# Shaping a minibinder for sirohydrochlorin ferrochelatase

A glutamate sits between a methionine and a leucine, a negative charge with greasy neighbours, in a loop of sirohydrochlorin ferrochelatase from Planctomycetia. This protein is the target for a 93-residue minibinder. Every structure and binding outcome here is computed, and none is measured.

Target sequence: MNAPRETLKARVGADESVGIIVVDHGSRRDASNALLLEVAELFRRQSGMEIVEPAHMELAEPSIATAFDRCVERGAKRVVVMPYFLGPGRHWDQDIPALSAKAAARHPGVSHLVTAPLGIDPLIAAVMEDRIAVCLTNAAGAEAACNACGDGGRCRGS

Starting binder: SVRFDVDGLTIEYEVDGNSIYVDILNTDEELLEERADQAEEVIKKVLDEIEGLEGASVEKVDDAYSAYDVISNGKEYMLFQFIKEGYISIRRQ

A model of the two together, with the target as the first chain:
């Protein structure tokens, strides 16, 4: 499928006040938790959506409950929880829906849903292709900018 | 950090601000899986060994796998159990 990508805002339209929660597992490592915030900001800018909040399922702030409250405070009438996970797991698939429902219960009149995680998708494969191509270019001695490592390159190999 | 034993698990915990991080030091995957099948019982015993959380009430969050509401002395916590993976986290709400 090679059609031009329409932004999420264009697809949803201005008729619905939708808040998005981008959620990961959470980590004891501050750098890992900060990465999710960067992902959420990139998503907000690229999608055109006005209400996008990061969350961690556990171990760090903001929690799902905190992010849900923020979405509602900013005017969301529907909250969509998007798990930033590569694949489903019983621990994560059950906990994210349960925690989201608990958070939603504090806001009568606001609907919510939880999407599937990232999973298997041609877009994910394209990211892998790009990453590999950039790293191979750097390994051959040519400089290529890397979206993950910036201009410093951290590819390990012979 | 504070170390104790529960049901054959060697447990160590550390308080960091509003969070309590619990490590299960055992590496025996079959033991960890067996104890994970008894998660609520293990959680209650672990809480009884943590200063300030003795005798806490524990309630599984509806339909959750890992998440529990914990109340001790009027204070509320959210607990996530990952016993199979060797840890438990506890955060003051």
């Amino acid at each position: 499928m090679n059609a031009p990508r329409e932004t999420l805002k264009a697809r949803v339209g201005a008729d619905e006040s939708v808040g998005i929660i981008v959620v990961d597992h959470g980590s004891r490592r501050d750098a890992s938790n900060a990465l999710l915030l960067e992902v959420a900001e990139l998503f907000r800018r690229q999608s055109g959506m006005e209400i996008v909040e990061p969350a961690h399922m556990e171990l760090a702030e903001p929690s799902i409950a905190t992010a849900f409250d923020r979405c509602v405070e900013r005017g969301a009438k529907r909250v969509v929880v998007m798990p930033y996970f590569l694949g489903p797991g019983r621990h994560w698939d059950q906990d994210i829906p349960a925690l989201s429902a608990k958070a939603a219960a504090r806001h009568p009149g606001v609907s919510h849903l939880v999407t599937a995680p990232l999973g298997i998708d041609p877009l994910i494969a394209a990211v892998m292709e790009d990453r590999i191509a950039v790293c191979l270019t750097n390994a051959a001695g040519a400089e290529a900018a890397c979206n993950a490592c910036g201009d410093g390159g951290r590819c390990r190999g012979s | 950090s504070v170390r104790f034993d529960v049901d054959g698990l060697t447990i160590e915990y550390e308080v960091d601000g509003n969070s309590i991080y619990v490590d299960i030091l055992n590496t025996d995957e079959e033991l960890l899986e067996e104890r994970a099948d008894q998660a609520e019982e293990v959680i209650k015993k672990v809480l009884d060994e943590i200063e300030g959380l003795e005798g806490a009430s524990v309630e599984k969050v509806d339909d959750a796998y890992s998440a529990y509401d914990v109340i001790s002395n009027g204070k509320e916590y959210m607990l996530f159990q990952f016993i199979k993976e060797g840890y438990i986290s506890i955060r003051r709400q």

Each step makes replacements in the best design so far and is compared with it.

## Step 1: Asp62 to Met

Q: The starting binder has no reliable placement on the target, so its loop residue Asp62 has no known partners. Is weaker binding expected with methionine here?

A: Yes, weaker binding is predicted. A greasy side chain replaces a charge, but the placement stays uncertain and offers no explanation.

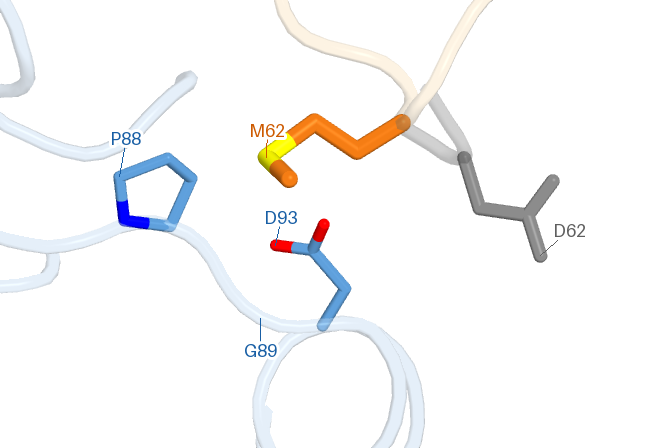
Binder Asp62 to Met (old side chain gray, new orange) with target Pro88, Gly89 and Asp93 (blue), the old binder overlaid on the new pose. In every panel, a dashed line is a polar contact in that particular model; a bond that most other predictions lack is treated as absent in the text.

## Step 2: Tyr21 to Leu

Q: Binder Tyr21 lies in strand 3, its contacts unknown. Gain, loss or no change from leucine?

A: A predicted loss. Leucine lacks the ring and hydroxyl, but without a dependable pose neither absence can be blamed.

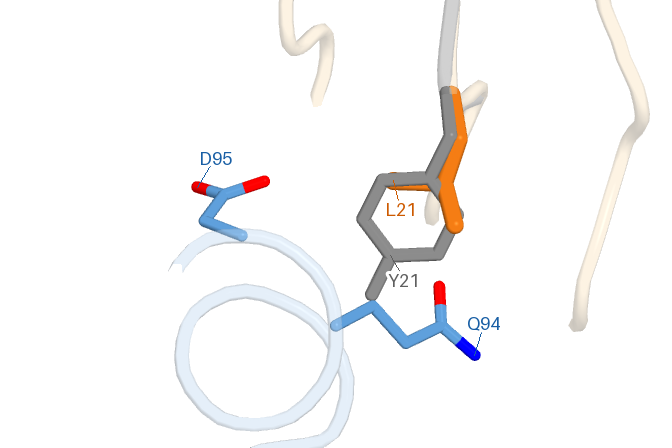
Tyr21 to Leu with target Gln94 and Asp95, the old binder overlaid on the new pose.

## Step 3: Ala67 to Thr

Q: Binder Ala67, in strand 5, has no established partner. Is the threonine variant expected to be worse at binding?

A: Yes, it is predicted to be worse. Threonine generally suits strands, yet the binder remains unplaced and the cause is unclear.

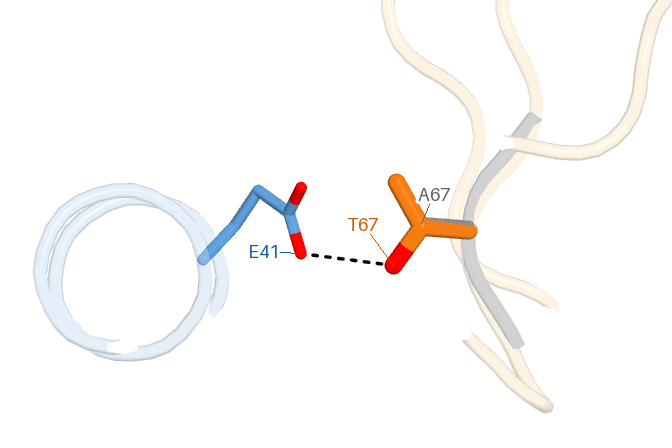
Ala67 to Thr with target Glu41, the old binder overlaid on the new pose.

## Step 4: Phe80 to Leu

Q: Does predicted binding survive intact when binder Phe80, in strand 6 and without assignable contacts, becomes leucine?

A: No, it weakens in the model. Leucine offers less hydrophobic surface, though neither pose is firm enough to show whether that matters.

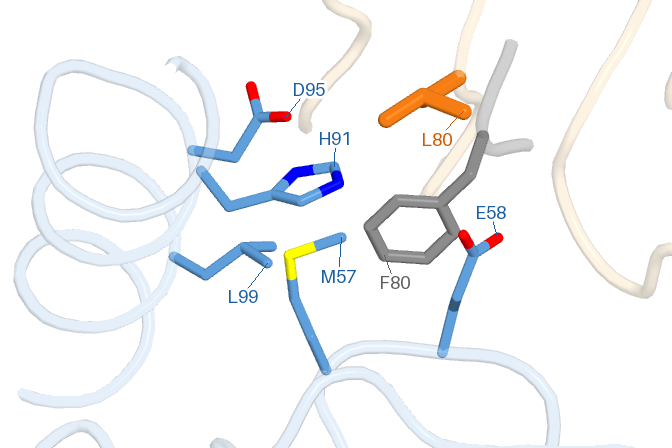
Phe80 to Leu with target Met57, Glu58, His91, Asp95 and Leu99.

## Step 5: Met78 to Glu

Q: Binder Met78 also lies in strand 6, its partners undetermined. Is glutamate an upgrade?

A: No, a predicted downgrade. Burying a charge can be costly, but the docking is too uncertain to confirm this reason.

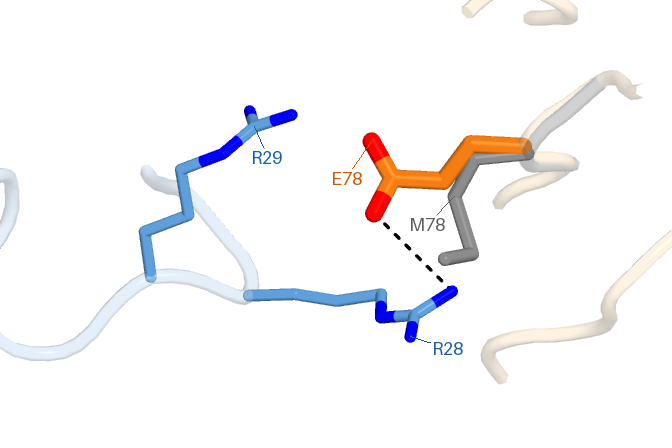
Met78 to Glu with target Arg28 and Arg29, the old binder overlaid on the new pose.

## Step 6: Arg91 to Ile

Q: Binder Arg91, in strand 7, has no trustworthy contacts. If we make it isoleucine, do we lose modelled affinity?

A: Yes, predicted affinity falls. Isoleucine gives up a positive charge and hydrogen-bond donors, and the complex stays unresolved.

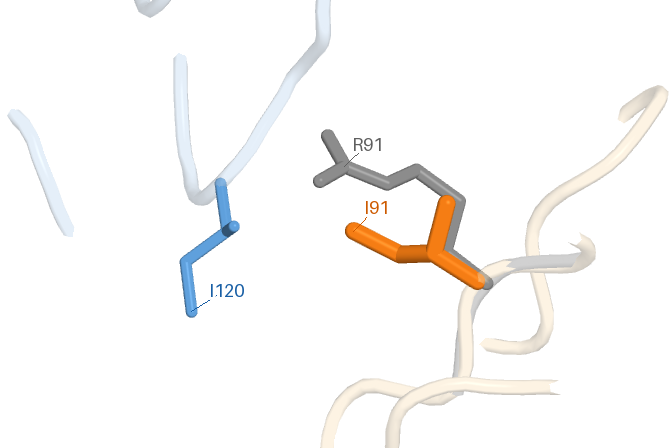
Arg91 to Ile with target Ile120, the old binder overlaid on the new pose.

## Step 7: Phe82 to Thr

Q: What binder Phe82 touches from strand 6 is uncertain. Is weaker binding predicted with threonine?

A: Yes, weaker binding is expected. A short polar side chain replaces the ring, with no credible pose to explain the result.

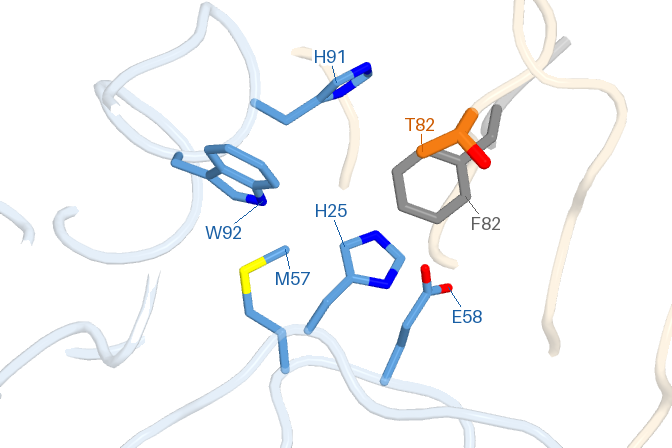
Phe82 to Thr with target His25, Met57, Glu58, His91 and Trp92.

## Step 8: Phe80 to Arg and Arg91 to Ser

Q: Binder Phe80 and Arg91 occupy strands 6 and 7, without defined partners. Gain, loss or no change from arginine and serine, respectively?

A: A computed loss. The placement remains doubtful, and the two effects cannot be separated.

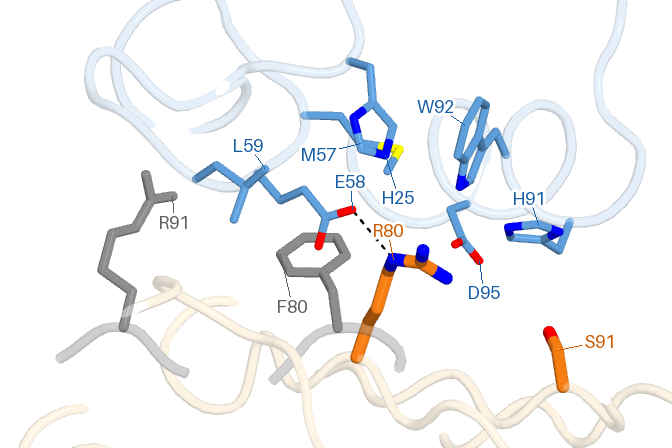
Phe80 to Arg and Arg91 to Ser with target residues including Met57, Glu58, Leu59 and Asp95.

## Step 9: Ala67 to Gly

Q: Glycine removes the methyl group of binder Ala67, whose contacts from strand 5 are unknown. Is this variant predicted to be worse at binding?

A: Yes, it is modelled as worse, again without a settled pose. Glycine may loosen the strand. The starting binder remains the best design so far.

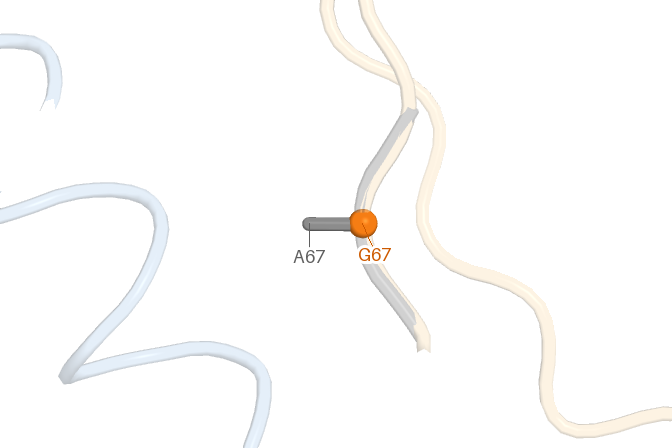
Ala67 to Gly, the old binder overlaid on the new pose, with no target residue near enough to draw.

## Step 10: Asp63 to Asn

Q: Binder Asp63 sits in a loop, its partners unknown. Is asparagine, similar in shape but neutral, an upgrade?

A: Yes, a predicted upgrade, and it is carried forward. The binder now has a credible pose, with Asn63 grazing target Gln94 and Ala98. The amide may suit this loop while easing repulsion from target Asp95, though such faint contacts explain little.

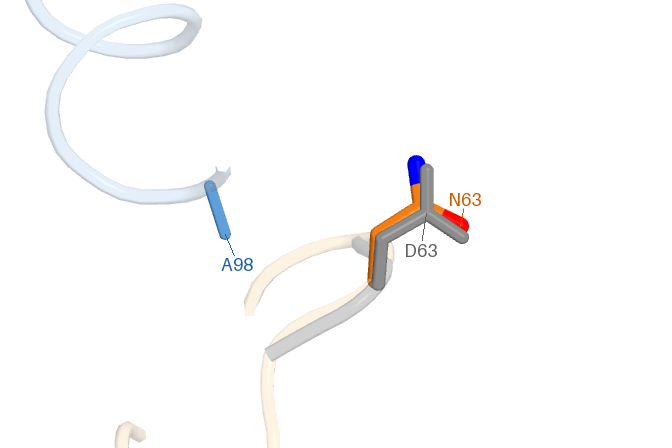
Asp63 to Asn with target Ala98.

## Step 11: Asp16 to Glu and Ser19 to Val

Q: Neither binder Asp16 (strand 2) nor Ser19 (strand 3) touches the target consistently. If we make them glutamate and valine, do we lose computed affinity?

A: No, we gain predicted affinity, and both are kept. Val19 rests against target Leu59, as binder Arg91 now does, while Glu16 finds no lasting partner. Valine plausibly gives that leucine a hydrophobic neighbour, but neither replacement is tested alone.

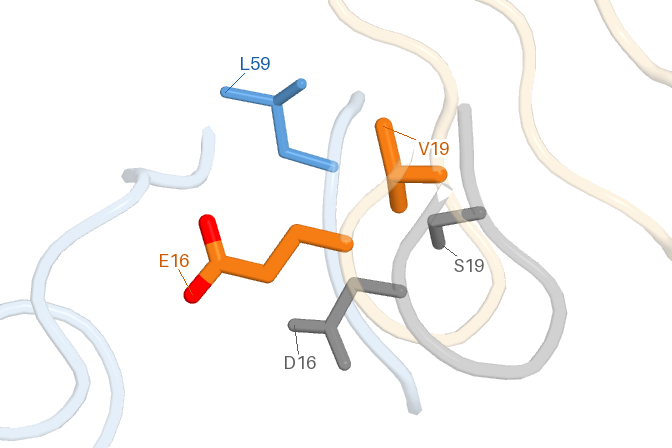
Ser19 to Val and Asp16 to Glu with target Leu59.

## Step 12: Phe82 to Gln

Q: Binder Phe82, in strand 6, lies against target Glu58, His91 and Trp92. Does modelled binding survive glutamine intact?

A: Yes, and it is predicted to improve, so Gln82 stays. Its amide hydrogen-bonds to target Glu58. Binder Asn18 now contacts and hydrogen-bonds to target Glu61, and binder Tyr21 hydrogen-bonds to the backbone of target Leu59. Meanwhile, binder Arg91 loses its packing against that leucine and its salt bridge to target Glu61.

Glutamine probably serves a carboxylate better than a nonpolar ring does. Threonine, tried in the starting binder, is also polar but may lack the reach.

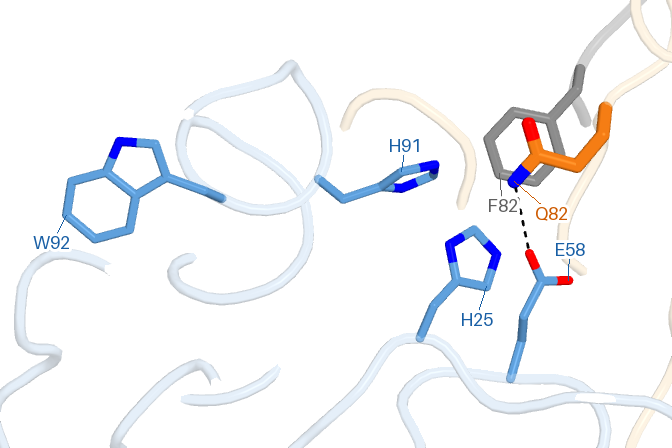
Phe82 to Gln with target His25, Glu58, His91 and Trp92.

## Step 13: Asp69 to Ser

Q: Binder Asp69, in strand 5, forms a salt bridge with target Lys102. Is weaker binding expected with serine?

A: No, better binding is predicted, and Ser69 is kept. It only brushes the lysine, while binder Val61 gains contact with target Ala98. Salt bridges often barely repay the cost of shedding water, and the smaller residue may let the binder settle against this helix.

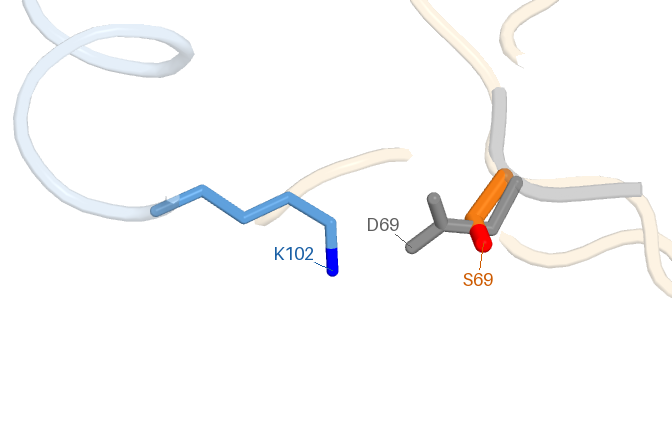
Asp69 to Ser with target Lys102.

## Step 14: Asn63 to Ser

Q: Binder loop residue Asn63 lightly touches target Gln94 and Ala98. Gain, loss or no change from serine?

A: A large predicted loss, so Asn63 stays. The variant cannot be placed reliably. Since serine is also neutral, charge removal alone seems insufficient to explain step 10. The amide may help shape the loop.

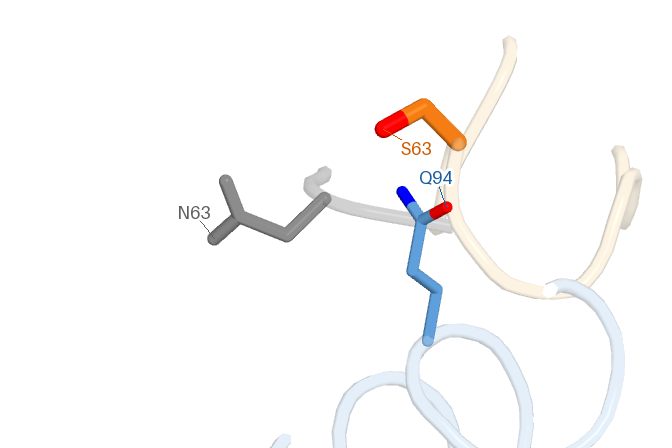
Asn63 to Ser with target Gln94, the variant overlaid on the earlier pose.

## Step 15: Tyr65 to Arg and Ala67 to Gly

Q: Binder loop residue Tyr65 leans on target His91 and Gln94, and its backbone hydrogen-bonds to target Asp95. Binder Ala67, in strand 5, skims target Asp95 and Leu99. Is a variant with Arg65 and Gly67 expected to be worse at binding?

A: Yes, it is predicted to be far worse, and both are dropped. No dependable pose remains. Lost ring packing and a looser strand could both contribute. Gly67 alone is unfavorable in the starting binder, but its share here is unknown.

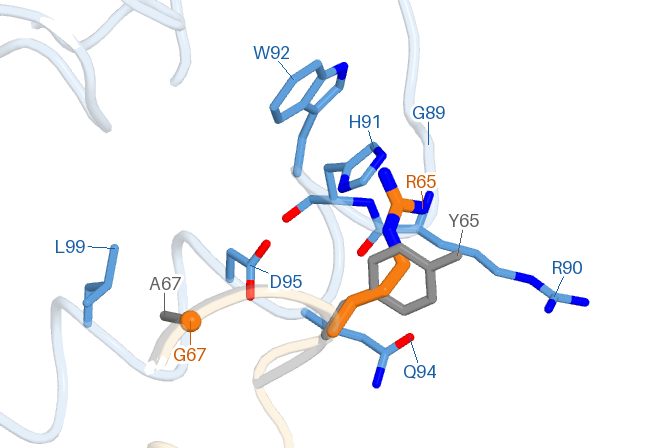
Tyr65 to Arg and Ala67 to Gly with target residues including His91, Gln94, Asp95 and Leu99, the variant overlaid on the earlier pose.

## Step 16: Val19 to Phe and Gln82 to Tyr

Q: Binder Val19 (strand 3) touches target Leu59. In the best design so far, Gln82 (strand 6) lies against target Glu58 and hydrogen-bonds to it and to target His91. Are phenylalanine and tyrosine, respectively, an upgrade?

A: No, a steep predicted downgrade, and neither is kept. Phe19 contacts target Leu59 and Ala60. Tyr82 hydrogen-bonds to target Glu58 and presses against it and His91, but makes no hydrogen bond to the histidine.

Elsewhere, binder Asn18 loses its packing with target Glu61, binder Tyr21 its hydrogen bond to target Leu59, and binder Asp23 its salt bridge with target Arg28. Either ring, or both, may wedge the surfaces apart.

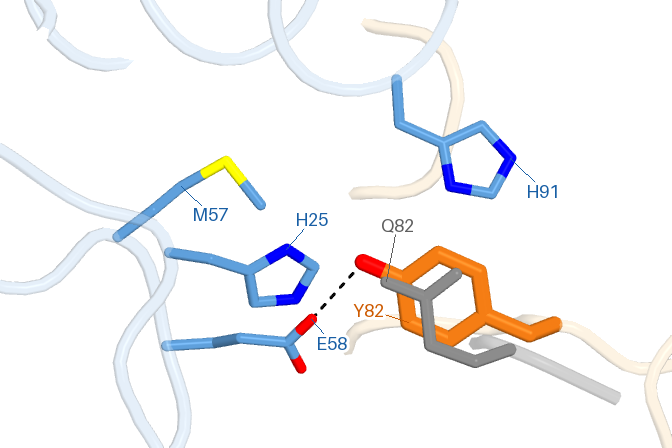
Gln82 to Tyr with target His25, Met57, Glu58 and His91.

## Step 17: Lys84 to Asp

Q: Binder Lys84, in a loop, has no persistent target contact. If we make it aspartate, do we lose modelled affinity?

A: Yes, predicted affinity falls sharply, so lysine stays. Aspartate has no steady partner either, and contacts do not explain the result. Longer-range repulsion from the site's acidic residues is one possibility.

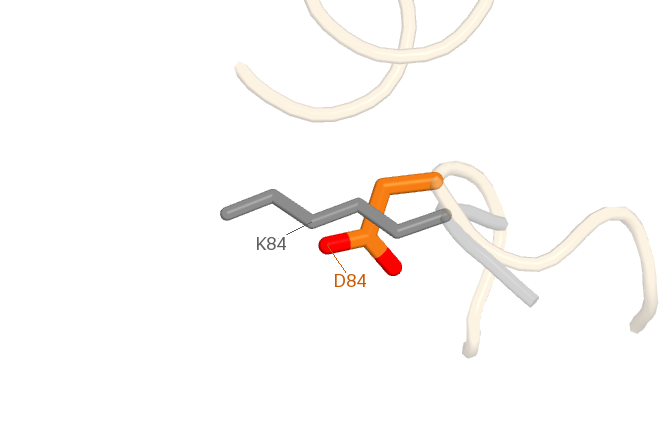
Lys84 to Asp, with no target residue near enough to draw.

## Step 18: Val61 to Ser and Gln93 to Ile

Q: In the binder's loops, Val61 nestles against target Ala98 and Lys102, while Gln93 just reaches target Ala65. Does computed binding survive Ser61 and Ile93 intact?

A: No, predicted binding weakens greatly, and the pair is set aside. The pose becomes uncertain. Losing valine's hydrophobic contact is a plausible cause, but the isoleucine may also contribute.

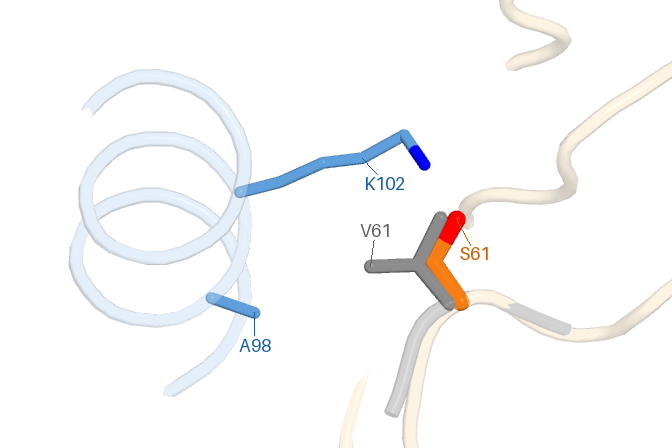
Val61 to Ser with target Ala98 and Lys102, the variant overlaid on the earlier pose.

## The design with Glu16, Val19, Asn63, Ser69 and Gln82

The design from step 13 ranks best overall. It is predicted to bind far better than the start, with a confidently modelled interface.

Final binder: SVRFDVDGLTIEYEVEGNVIYVDILNTDEELLEERADQAEEVIKKVLDEIEGLEGASVEKVDNAYSAYSVISNGKEYMLFQQIKEGYISIRRQ

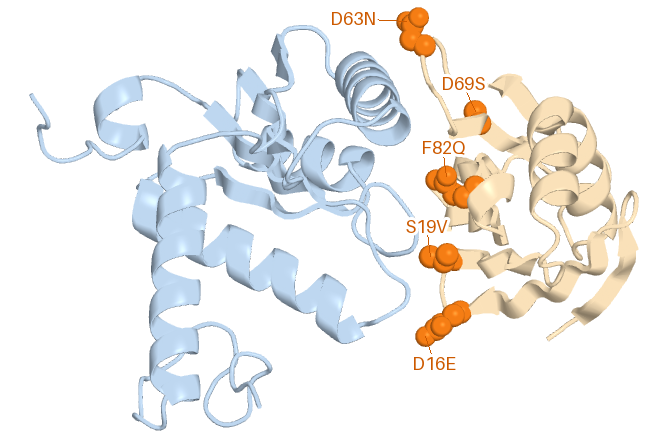
The final complex, target pale blue and binder pale orange, with side chains that differ from the start as orange spheres.

## What this target wants from a binder

The predictions favor neutral hydrogen-bond donors around target Glu58, supplied by binder Gln82, Tyr87 and Ser89. Hydrophobic packing lies alongside: binder Val19 and Tyr21 meet target Leu59, and binder Phe80 spans target Met57, Glu58 and Leu99.

Along the target's helical surface, they favor nonpolar side chains, with binder Val61 against target Ala98 and Lys102, and binder Met78 against target Leu99 and Lys102. The aromatic binder Tyr65 covers target His91 and Gln94, while its backbone and neighbouring Ser66 hydrogen-bond to target Asp95.

Polar partners complete the modelled interface. Binder Asp23 pairs with target Arg28, binder Asn18 with target Glu61, and binder Arg91 with the backbone of target His56, Met57 and Ala60.

The predictions also favor binder Asn63, Ala67, Ser69 and Lys84, despite their scant contacts. They disfavor aspartate at binder positions 63, 69 and 84, even where it offers a salt bridge, as well as glycine at 67 and bulky rings at 19 and 82 together.